Designing a nanobody against a bacterial nicotinate-nucleotide adenylyltransferase

The site on this probable nicotinate-nucleotide adenylyltransferase poses a problem of mixed chemistry. Much of it consists of loops, where exposed backbone and charged or polar side chains lie beside proline and aromatic rings. A binder must cover the rings while replacing the hydrogen bonds that the polar groups lose with water.

The target sequence is: MPHPVGLLGGTFDPIHIGHLSMAQWSADALGLSEVWLIPAGQPPHKADRAVTAAQDRLKICELASADNPKLKVCALEIEKNSASYTIETLESLSPRFREKPWLIIGLDSLLNLPSWHRWKEFGKYCKLAVLPRQHGWIHDAASLQTWCEENLAEAAPEIRWLDLPQVDISSTLLRRVLKQGYDCRYALHPKVWDYIKKNRLYQIEHIPPETCH

The starting nanobody, the first reference, is: QVQLVESGGGLVQAGGSLKVSCAASGRTSSILLTAWFRQAPGKEREFVSGIDLDGDTYYADSVKGRFTISRDNTKNTVSLQMDSLKPEDTAVYYCAASENDDIKFFEAGLYAYWGQGTQVTVSS

This is the structural model for those sequences.
């Protein structure tokens, strides 16, 4: 299948319905054969907070995507024993693709593209699929194109505005709800929710058996 | 909309200390991660330190043990205490903030909001 691939990076700590919806809807809007979820490796030693083990983050991504043939998990950044800038990941994956993949990002990340490491090389390795955000000066494909011409010039990658709904869920706030022991079945894939409970991830409080009344 | 304003930069002798501060205004409740980056002439911005909503802190290896990031929620201010300063710490220091919790904290392009920067100069 020579259709292009989408790439969705993130910490996925945990992966939630926001990530899954964006991946699927981007695939639908762009006619993608696959979207690759690329969980971040990040250094395992942070100063004050245990990051959920990279193996657990990888496993929950696999559980969340296993029943969807369009979703794949790419472990490249987790398997690397160092920080992975996005351009380095794109460069490493480049030989796997016949066509440039679509990197799926929010508008806020696009507006800061010149701040990304080696940003002028992005167009060599990918196209950009841009998800809307609440910004007053950029609100459609035409205004986005004007901004890109003025700010990125010849270095601009191919860019597509994806006018898709937003799912207002964040992993940070979800981790707080999980710690309280609240039922997160509607924010998470069912197999991810079961895995989190079984392995007591995210400091989930003990939920006594048979608490249904 | 979030606005960030840095302050506290200046000139200091090697071995000295300096504190830079970042005041946030606007829709500050949406901020999930605040970080300091720095940019020396002719170099790309590099991550220095970050603090998330839960108060967890992050440091580049080059500053660990010398710099301390803190947040004052009553003033919506994130500060970076810089001790044992070296000439190689000379840079423009930028405050950055993200409403996205799925970012690699060290990658500057993933931060939506930026201040204008404050100069820190460490004389030998």
């Amino acid at each position: 299948m020579p259709h292009p691939v989408g790439l969705l990076g993130g910490t996925f700590d945990p992966i939630h319905i926001g990530h899954l919806s964006m991946a699927q809807w981007s695939a639908d809007a762009l006619g993608l054969s696959e979207v690759w979820l690329i969980p971040a490796g990040q250094p395992p030693h942070k100063a004050d907070r245990a990051v959920t083990a990279a193996q657990d983050r990888l496993k929950i991504c696999e559980l969340a995507s296993a029943d969807n043939p369009k979703l794949k998990v790419c472990a490249l950044e987790i398997e690397k024993n160092s920080a992975s800038y996005t351009i380095e990941t794109l460069e490493s994956l480049s030989p796997r693709f016949r066509e440039k993949p679509w990197l799926i990002i929010g508008l806020d990340s696009l507006l800061n593209l010149p701040s990304w490491h080696r940003w002028k090389e992005f167009g060599k390795y990918c196209k950009l699929a841009v998800l809307p955000r609440q910004h007053g000066w950029i609100h459609d494909a035409a205004s986005l194109q004007t901004w890109c011409e003025e700010n990125l010039a010849e270095a601009a990658p191919e860019i597509r505005w994806l006018d898709l709904p937003q799912v207002d869920i964040s992993s940070t706030l979800l981790r707080r709800v999980l710690k309280q022991g609240y039922d997160c079945r509607y924010a998470l894939h069912p197999k991810v929710w079961d895995y989190i409970k079984k392995n007591r991830l995210y400091q989930i409080e003990h939920i006594p058996p048979e608490t249904c009344h | 909309q979030v606005q960030l304003v840095e302050s506290g930069g200046g000139l200091v002798q090697a071995g000295g200390s300096l504190k830079v501060s970042c005041a946030a205004s606007g829709r500050t409740s949406s901020i999930l991660l605040t970080a300091w980056f720095r940019q020396a002439p002719g170099k790309e911005r590099e991550f220095v330190s970050g603090i998330d909503l839960d108060g967890d802190t992050y440091y580049a290896d080059s500053v660990k043990g010398r710099f301390t990031i803190s947040r004052d929620n009553t003033k919506n201010t994130v500060s970076l205490q810089m001790d044992s300063l070296k000439p190689e710490d000379t840079a423009v220091y930028y405050c950055a903030a993200s409403e996205n919790d799925d970012i690699k904290f060290f990658e500057a392009g993933l931060y939506a909001y930026w201040g204008q920067g404050t100069q820190v100069t460490v004389s030998s």

Numbering is sequential along each chain, without an antibody scheme, and all mutations are in the binder. Every structure and every effect on binding is computed from a model of the interface, and none is measured.

The first mutant combines Leu32 to Tyr, Asp101 to Gly, Phe105 to Trp and Phe106 to Tyr, and its predicted affinity shows little departure from the reference. Tyr106 adds a hydrogen bond to the backbone of target Ser84, while Gly101 gives up those to target Ser171 and Thr172. Binder Asp102 now bonds to Thr172, perhaps compensating. The reference stays.

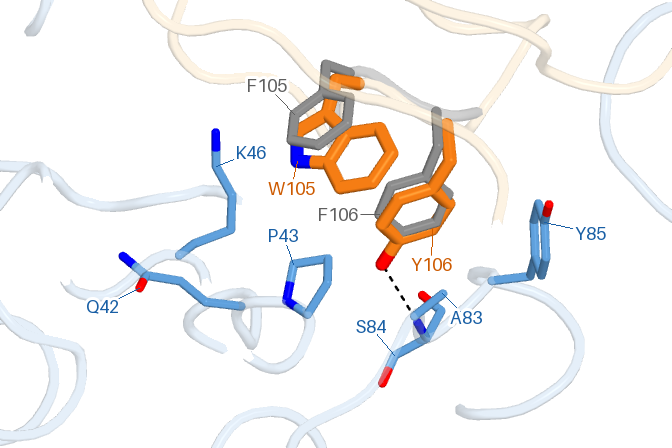
Phe106 to Tyr and Phe105 to Trp near target Pro43, Ser84 and Tyr85, with old side chains gray, new ones orange and the target blue. In every panel, a dashed line is a polar contact in that particular model; only those that persist from model to model count as bonds in the text.

Leu32 to Tyr, Tyr58 to Met, Lys104 to Tyr and Gly109 to Ala may render the binder far less potent. No reliable complex emerges, so the cause is uncertain. One candidate is the loss of Lys104, whose salt bridge with target Glu77 an uncharged tyrosine cannot reproduce.

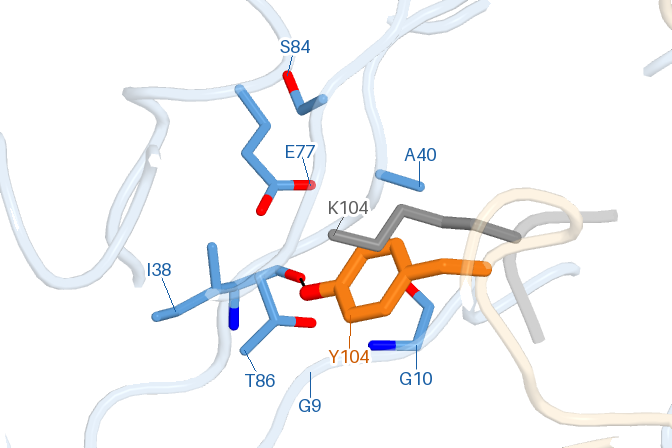
Lys104 to Tyr near target Ala40, Glu77, Ser84 and Thr86.

Asp101 to Gln with Leu110 to Tyr strengthens predicted binding. Gln101 only grazes target Thr172, abandoning the aspartate's hydrogen bonds. Tyr110 lies against target Trp116, as the leucine did, and binder Glu107 joins it there. Better coverage of the indole may explain the gain, although neither mutation is isolated. This mutant becomes the reference.

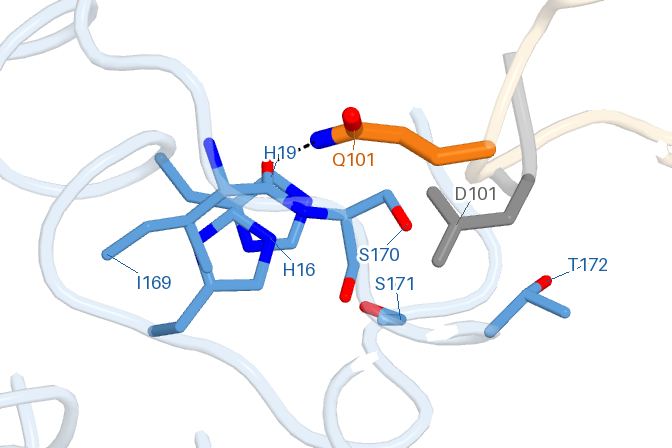
Asp101 to Gln near target Ser170, Ser171 and Thr172.

Once Phe106 to Tyr and Tyr111 to Asp are introduced, the binder is predicted to bind far more weakly. Asp111 loses the backbone hydrogen bond to target Asn112 and sits close to target Asp108. Since Tyr106 was tolerated in the first mutant, repulsion between the carboxylates is the likelier cause.

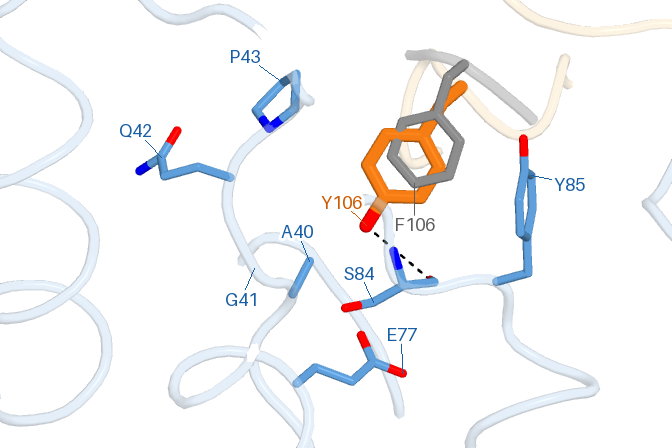
Phe106 to Tyr near target Pro43, Ser84 and Tyr85.

The substitutions Asp56 to Asn, Tyr58 to Lys, Phe105 to Tyr and Tyr111 to Val greatly reduce computed affinity. Lys58 finds no stable partner, the ring at 105 moves from target Pro43 to His45, and binder Glu107 leaves target Trp116. The added positive charge may also suit this basic target loop poorly.

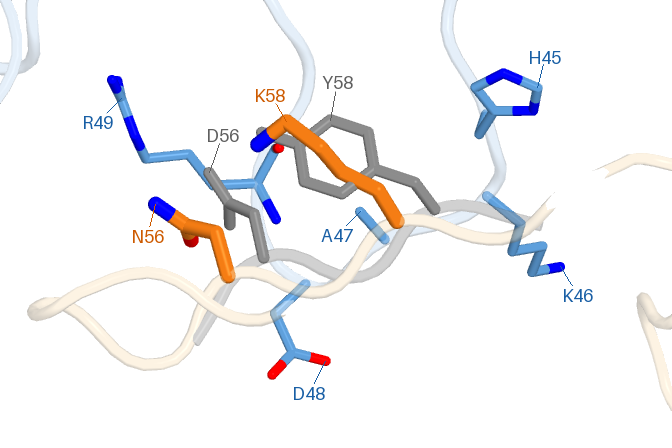
Tyr58 to Lys and Asp56 to Asn near target His45, Lys46 and Arg49.

For Asp102 to Trp with Phe106 to Leu, the prediction is a steep decline in affinity. The aspartate accepts hydrogen bonds from target Thr11, His19 and the Thr11 and Phe12 backbone, a role that an indole cannot fill. Trp102 makes no lasting contact, the binder shifts, and its Asp54 loses a salt bridge with target Arg176.

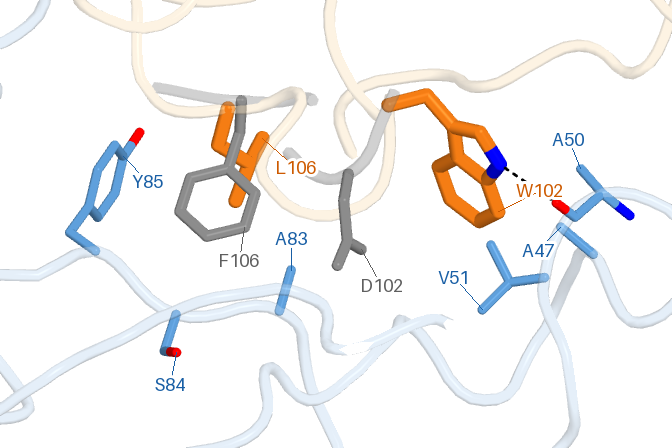
Asp102 to Trp and Phe106 to Leu near target Val51, Ala83 and Tyr85, with the old binder laid onto the new pose.

Tyr58 to Leu, Ile103 to Leu, Phe105 to Asp and Tyr111 to Leu may leave the binder much less potent. Leu103 gains packing against target Thr11, Pro43 and Val51, but Asp105 loses the phenylalanine's contact with Pro43. Binder Lys104 also parts from target Ala40 and Ser84, a loss that may outweigh the new packing.

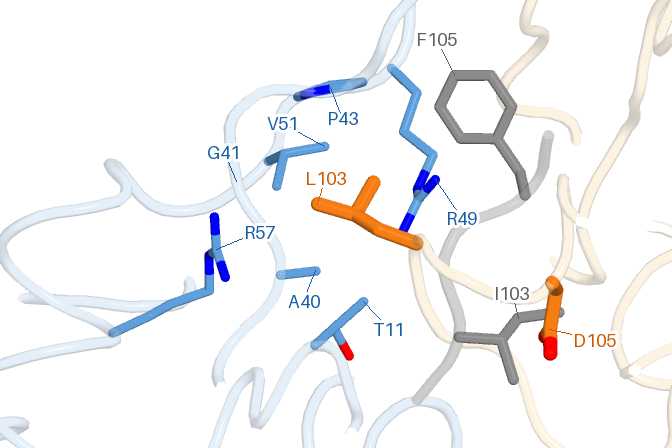
Ile103 to Leu and Phe105 to Asp near target Thr11, Pro43 and Val51, with the old binder laid onto the new pose.

Tyr58 to Phe, Phe105 to Ile, Phe106 to Ser and Ala108 to Gly together strengthen modelled binding. Ile105 releases target Pro43, which Phe58 now covers along with Gln42, and Ser106 trades aromatic packing for a hydrogen bond to the target's Ser84 backbone. The binder shifts away from target Arg176, and the backbone of its framework residues Arg45 and Phe47 bonds to target His117 and Tyr85, respectively. Smaller side chains in CDR3, the third binding loop, may permit this seating. The mutant becomes the reference.

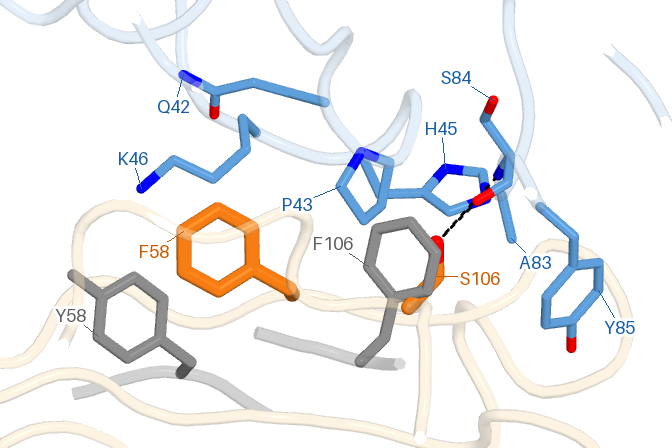
Phe106 to Ser and Tyr58 to Phe near target Gln42, Pro43 and Ser84.

With Asp102 to Glu and Gly108 to Ile in place, the binder is expected to be far weaker. In the reference, Asp102 now bonds to target Thr172 and pairs with Arg175. The longer glutamate reaches target His16, His19 and Ser171 instead. Ile108 rests on target Ser115 and may hold the framework away, since binder Arg45 loses its bond to target His117.

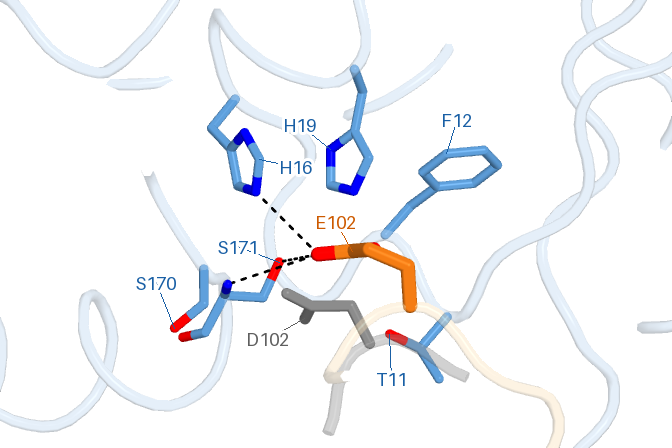
Asp102 to Glu near target His16, His19 and Ser171, with the old binder laid onto the new pose.

The substitutions Asp56 to Asn and Gly109 to Trp sharply reduce predicted affinity. Asn56 forfeits a salt bridge with target Arg49. Trp109 packs widely, including against target Thr86, Leu103 and Trp116, but the glycine's backbone bond to target Ser115 disappears, as do framework contacts with target His117. The added packing apparently cannot repay these losses.

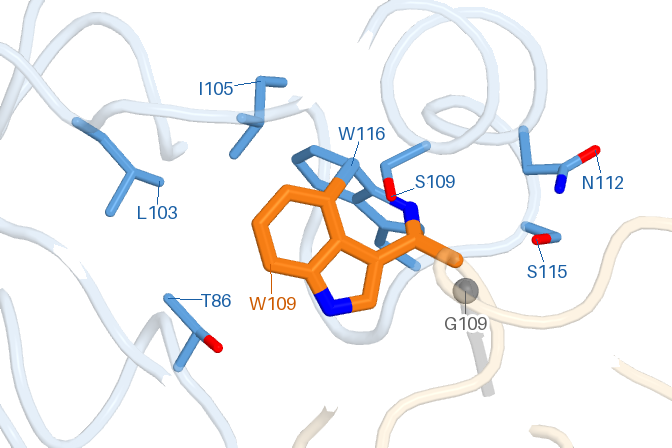
Gly109 to Trp among target Thr86, Leu103, Ser115 and Trp116.

Predicted affinity improves over the reference with Ile31 to Asp and Tyr59 to Trp. Position 31 has no consistent target contact in either form. Tyr59 touches only target His45, whereas the larger indole spans Pro44, His45 and Lys46, and the Trp59 backbone bonds to that of Pro44. The tryptophan is thus the more plausible source of the gain. Both mutations enter the reference.

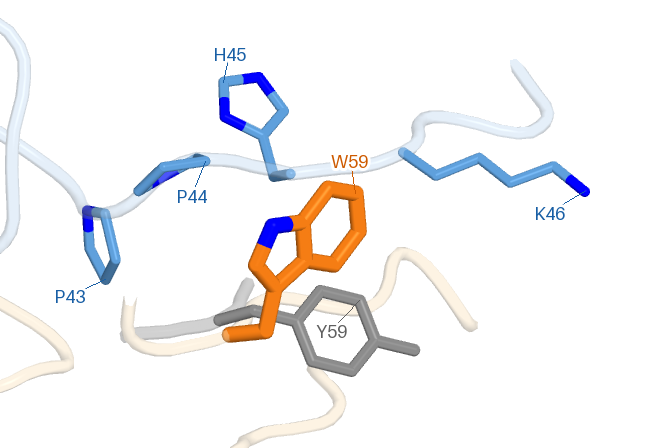
Tyr59 to Trp beside target Pro43, Pro44, His45 and Lys46.

Gly55 to Tyr with Ile103 to Thr may make the binder less potent. Position 55 remains without a stable partner, and Thr103 keeps the backbone hydrogen bond to target Gln42. The contacts do not explain the decline.

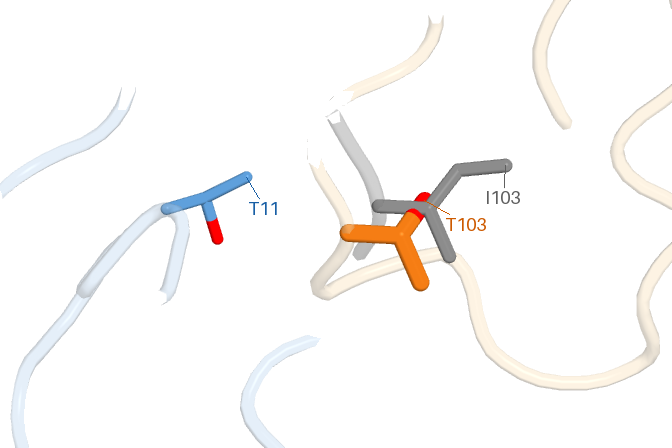
Ile103 to Thr beside target Thr11.

Thr57 to Asn, Gln101 to Asn, Glu107 to Val and Gly109 to Asp greatly weaken computed binding. The binder adopts a different pose, and Asn57 loses the backbone pairing with target Lys46. Asp109 takes over the hydrogen bonds that Glu107 made to target Thr86 and His117, which suggests that this spot favors a carboxylate even at the expense of the original arrangement.

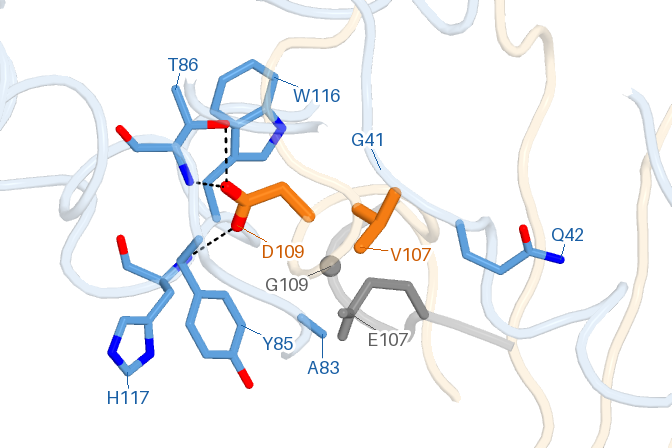
Glu107 to Val and Gly109 to Asp near target Ala83, Thr86 and His117, with the old binder laid onto the new pose.

Once Asp54 to Tyr, Trp59 to Asn, Asp102 to Arg and Ile105 to Leu are introduced, the binder is predicted to be far weaker. The complex cannot be modelled with confidence. The mutations remove the partners in salt bridges to target Arg49 and Arg175, along with the indole covering target Pro44, and any of these could matter.

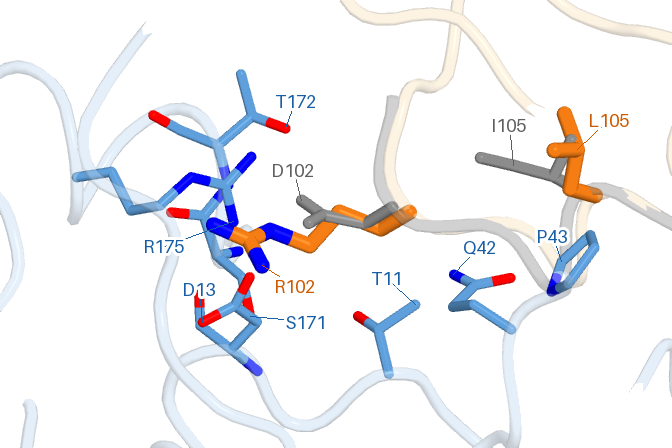
Asp102 to Arg and Ile105 to Leu near target Gln42, Thr172 and Arg175, with the mutant laid onto the reference pose.

The substitutions Asp52 to Gln and Ser106 to Val reduce modelled affinity. Gln52 loses a marginal contact with target Arg49, and the salt bridge from binder Asp56 to that arginine also breaks. Val106 gains packing on target Pro43 and Tyr85 but lacks the hydroxyl to bond with Ser84. The polar losses seem to dominate.

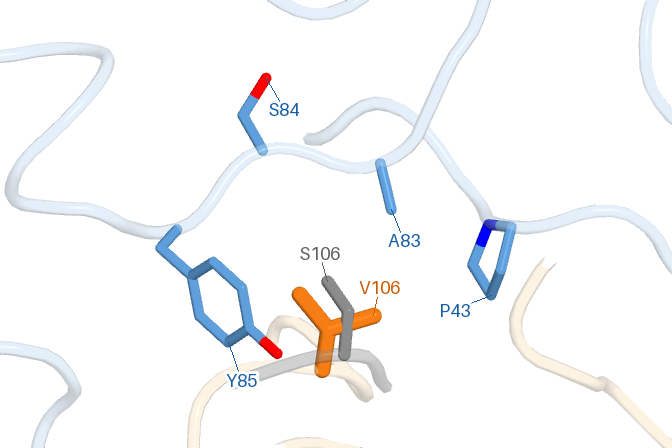
Ser106 to Val near target Pro43, Ala83, Ser84 and Tyr85.

For Asp102 to Arg with Gly108 to Phe, predicted affinity falls far below the reference. No dependable pose is found. In the reference geometry, the arginine would bring positive charge toward target Arg175, and the phenylalanine might crowd target Asn112 and Ser115.

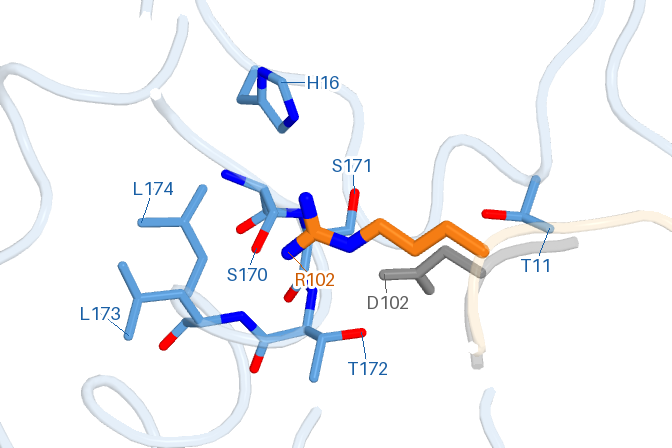
Asp102 to Arg near target Thr11, Ser171 and Thr172, with the mutant laid onto the reference pose.

Trp59 to Met with Asp102 to Thr may render the binder far less potent. Met59 no longer holds the target's Pro44 to Lys46 stretch, and binder Phe47 and Phe58 lose contacts with the same loop. Thr102 merely brushes target Thr11, without the bonds to Thr172 and Arg175. Two separate anchors appear to be lost together.

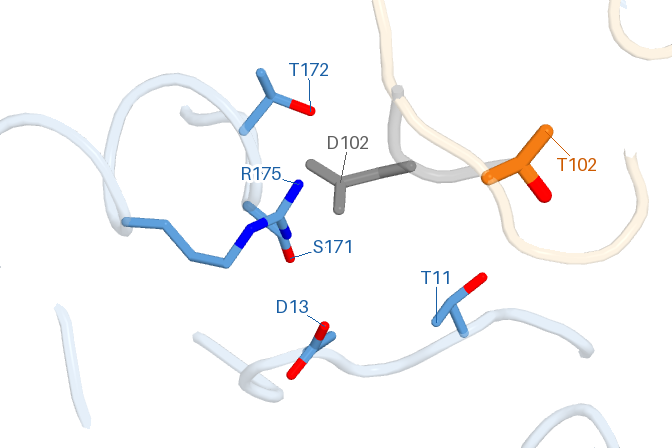
Asp102 to Thr near target Thr11, Thr172 and Arg175.

Asp102 to His with Gly109 to Ser severely weakens predicted binding. The binder cannot be placed reliably, so any explanation is tentative. Histidine lacks the negative charge that complements target Arg175, and even serine may disturb the glycine's backbone bonds to target Asn112 and Ser115.

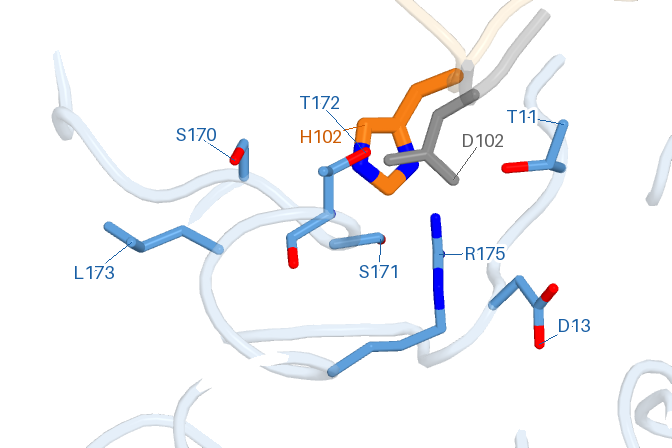
Asp102 to His near target Asp13, Thr172 and Arg175, with the mutant laid onto the reference pose.

The best design is therefore the reference carrying Asp31, Phe58, Trp59, Gln101, Ile105, Ser106, Gly108 and Tyr110. It is predicted to bind far better than the starting nanobody, through a confidently modelled interface.

Its sequence is: QVQLVESGGGLVQAGGSLKVSCAASGRTSSDLLTAWFRQAPGKEREFVSGIDLDGDTFWADSVKGRFTISRDNTKNTVSLQMDSLKPEDTAVYYCAASENQDIKISEGGYYAYWGQGTQVTVSS

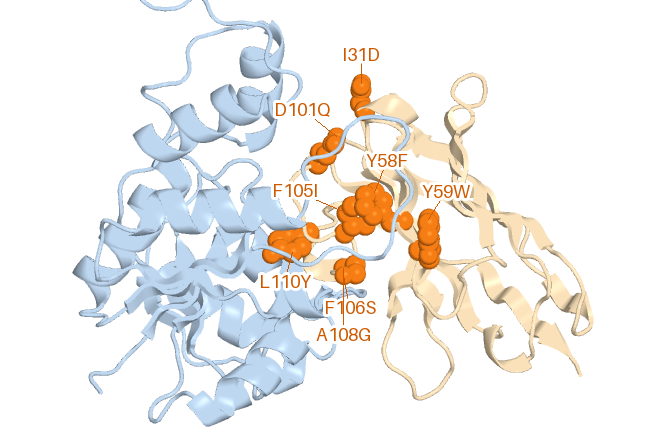
The final complex, with the target pale blue, the binder pale orange and side chains that differ from the start as orange spheres.

The predictions favor a binder anchored by charged CDR3 residues: Asp102 at target Thr172 and Arg175, despite nearby Asp13, Lys104 at target Glu77, and Glu107 at target Thr86 and His117. Binder Asp54 and Asp56 complement target Arg49. Aromatic side chains suit positions 58 and 59, over the target's Pro43 to Lys46 loop, and position 110, against target Trp116. Small residues fit between these anchors, with serine at 106 bonding to target Ser84 and glycine at 108 and 109 beside target Asn112 and Ser115.

The predictions disfavor bulk at 108, an acid at 111 near target Asp108, and every tested replacement of Asp102 or Gly109, although each of these accompanied other mutations. Added packing is generally not favored where it displaces salt bridges or backbone hydrogen bonds.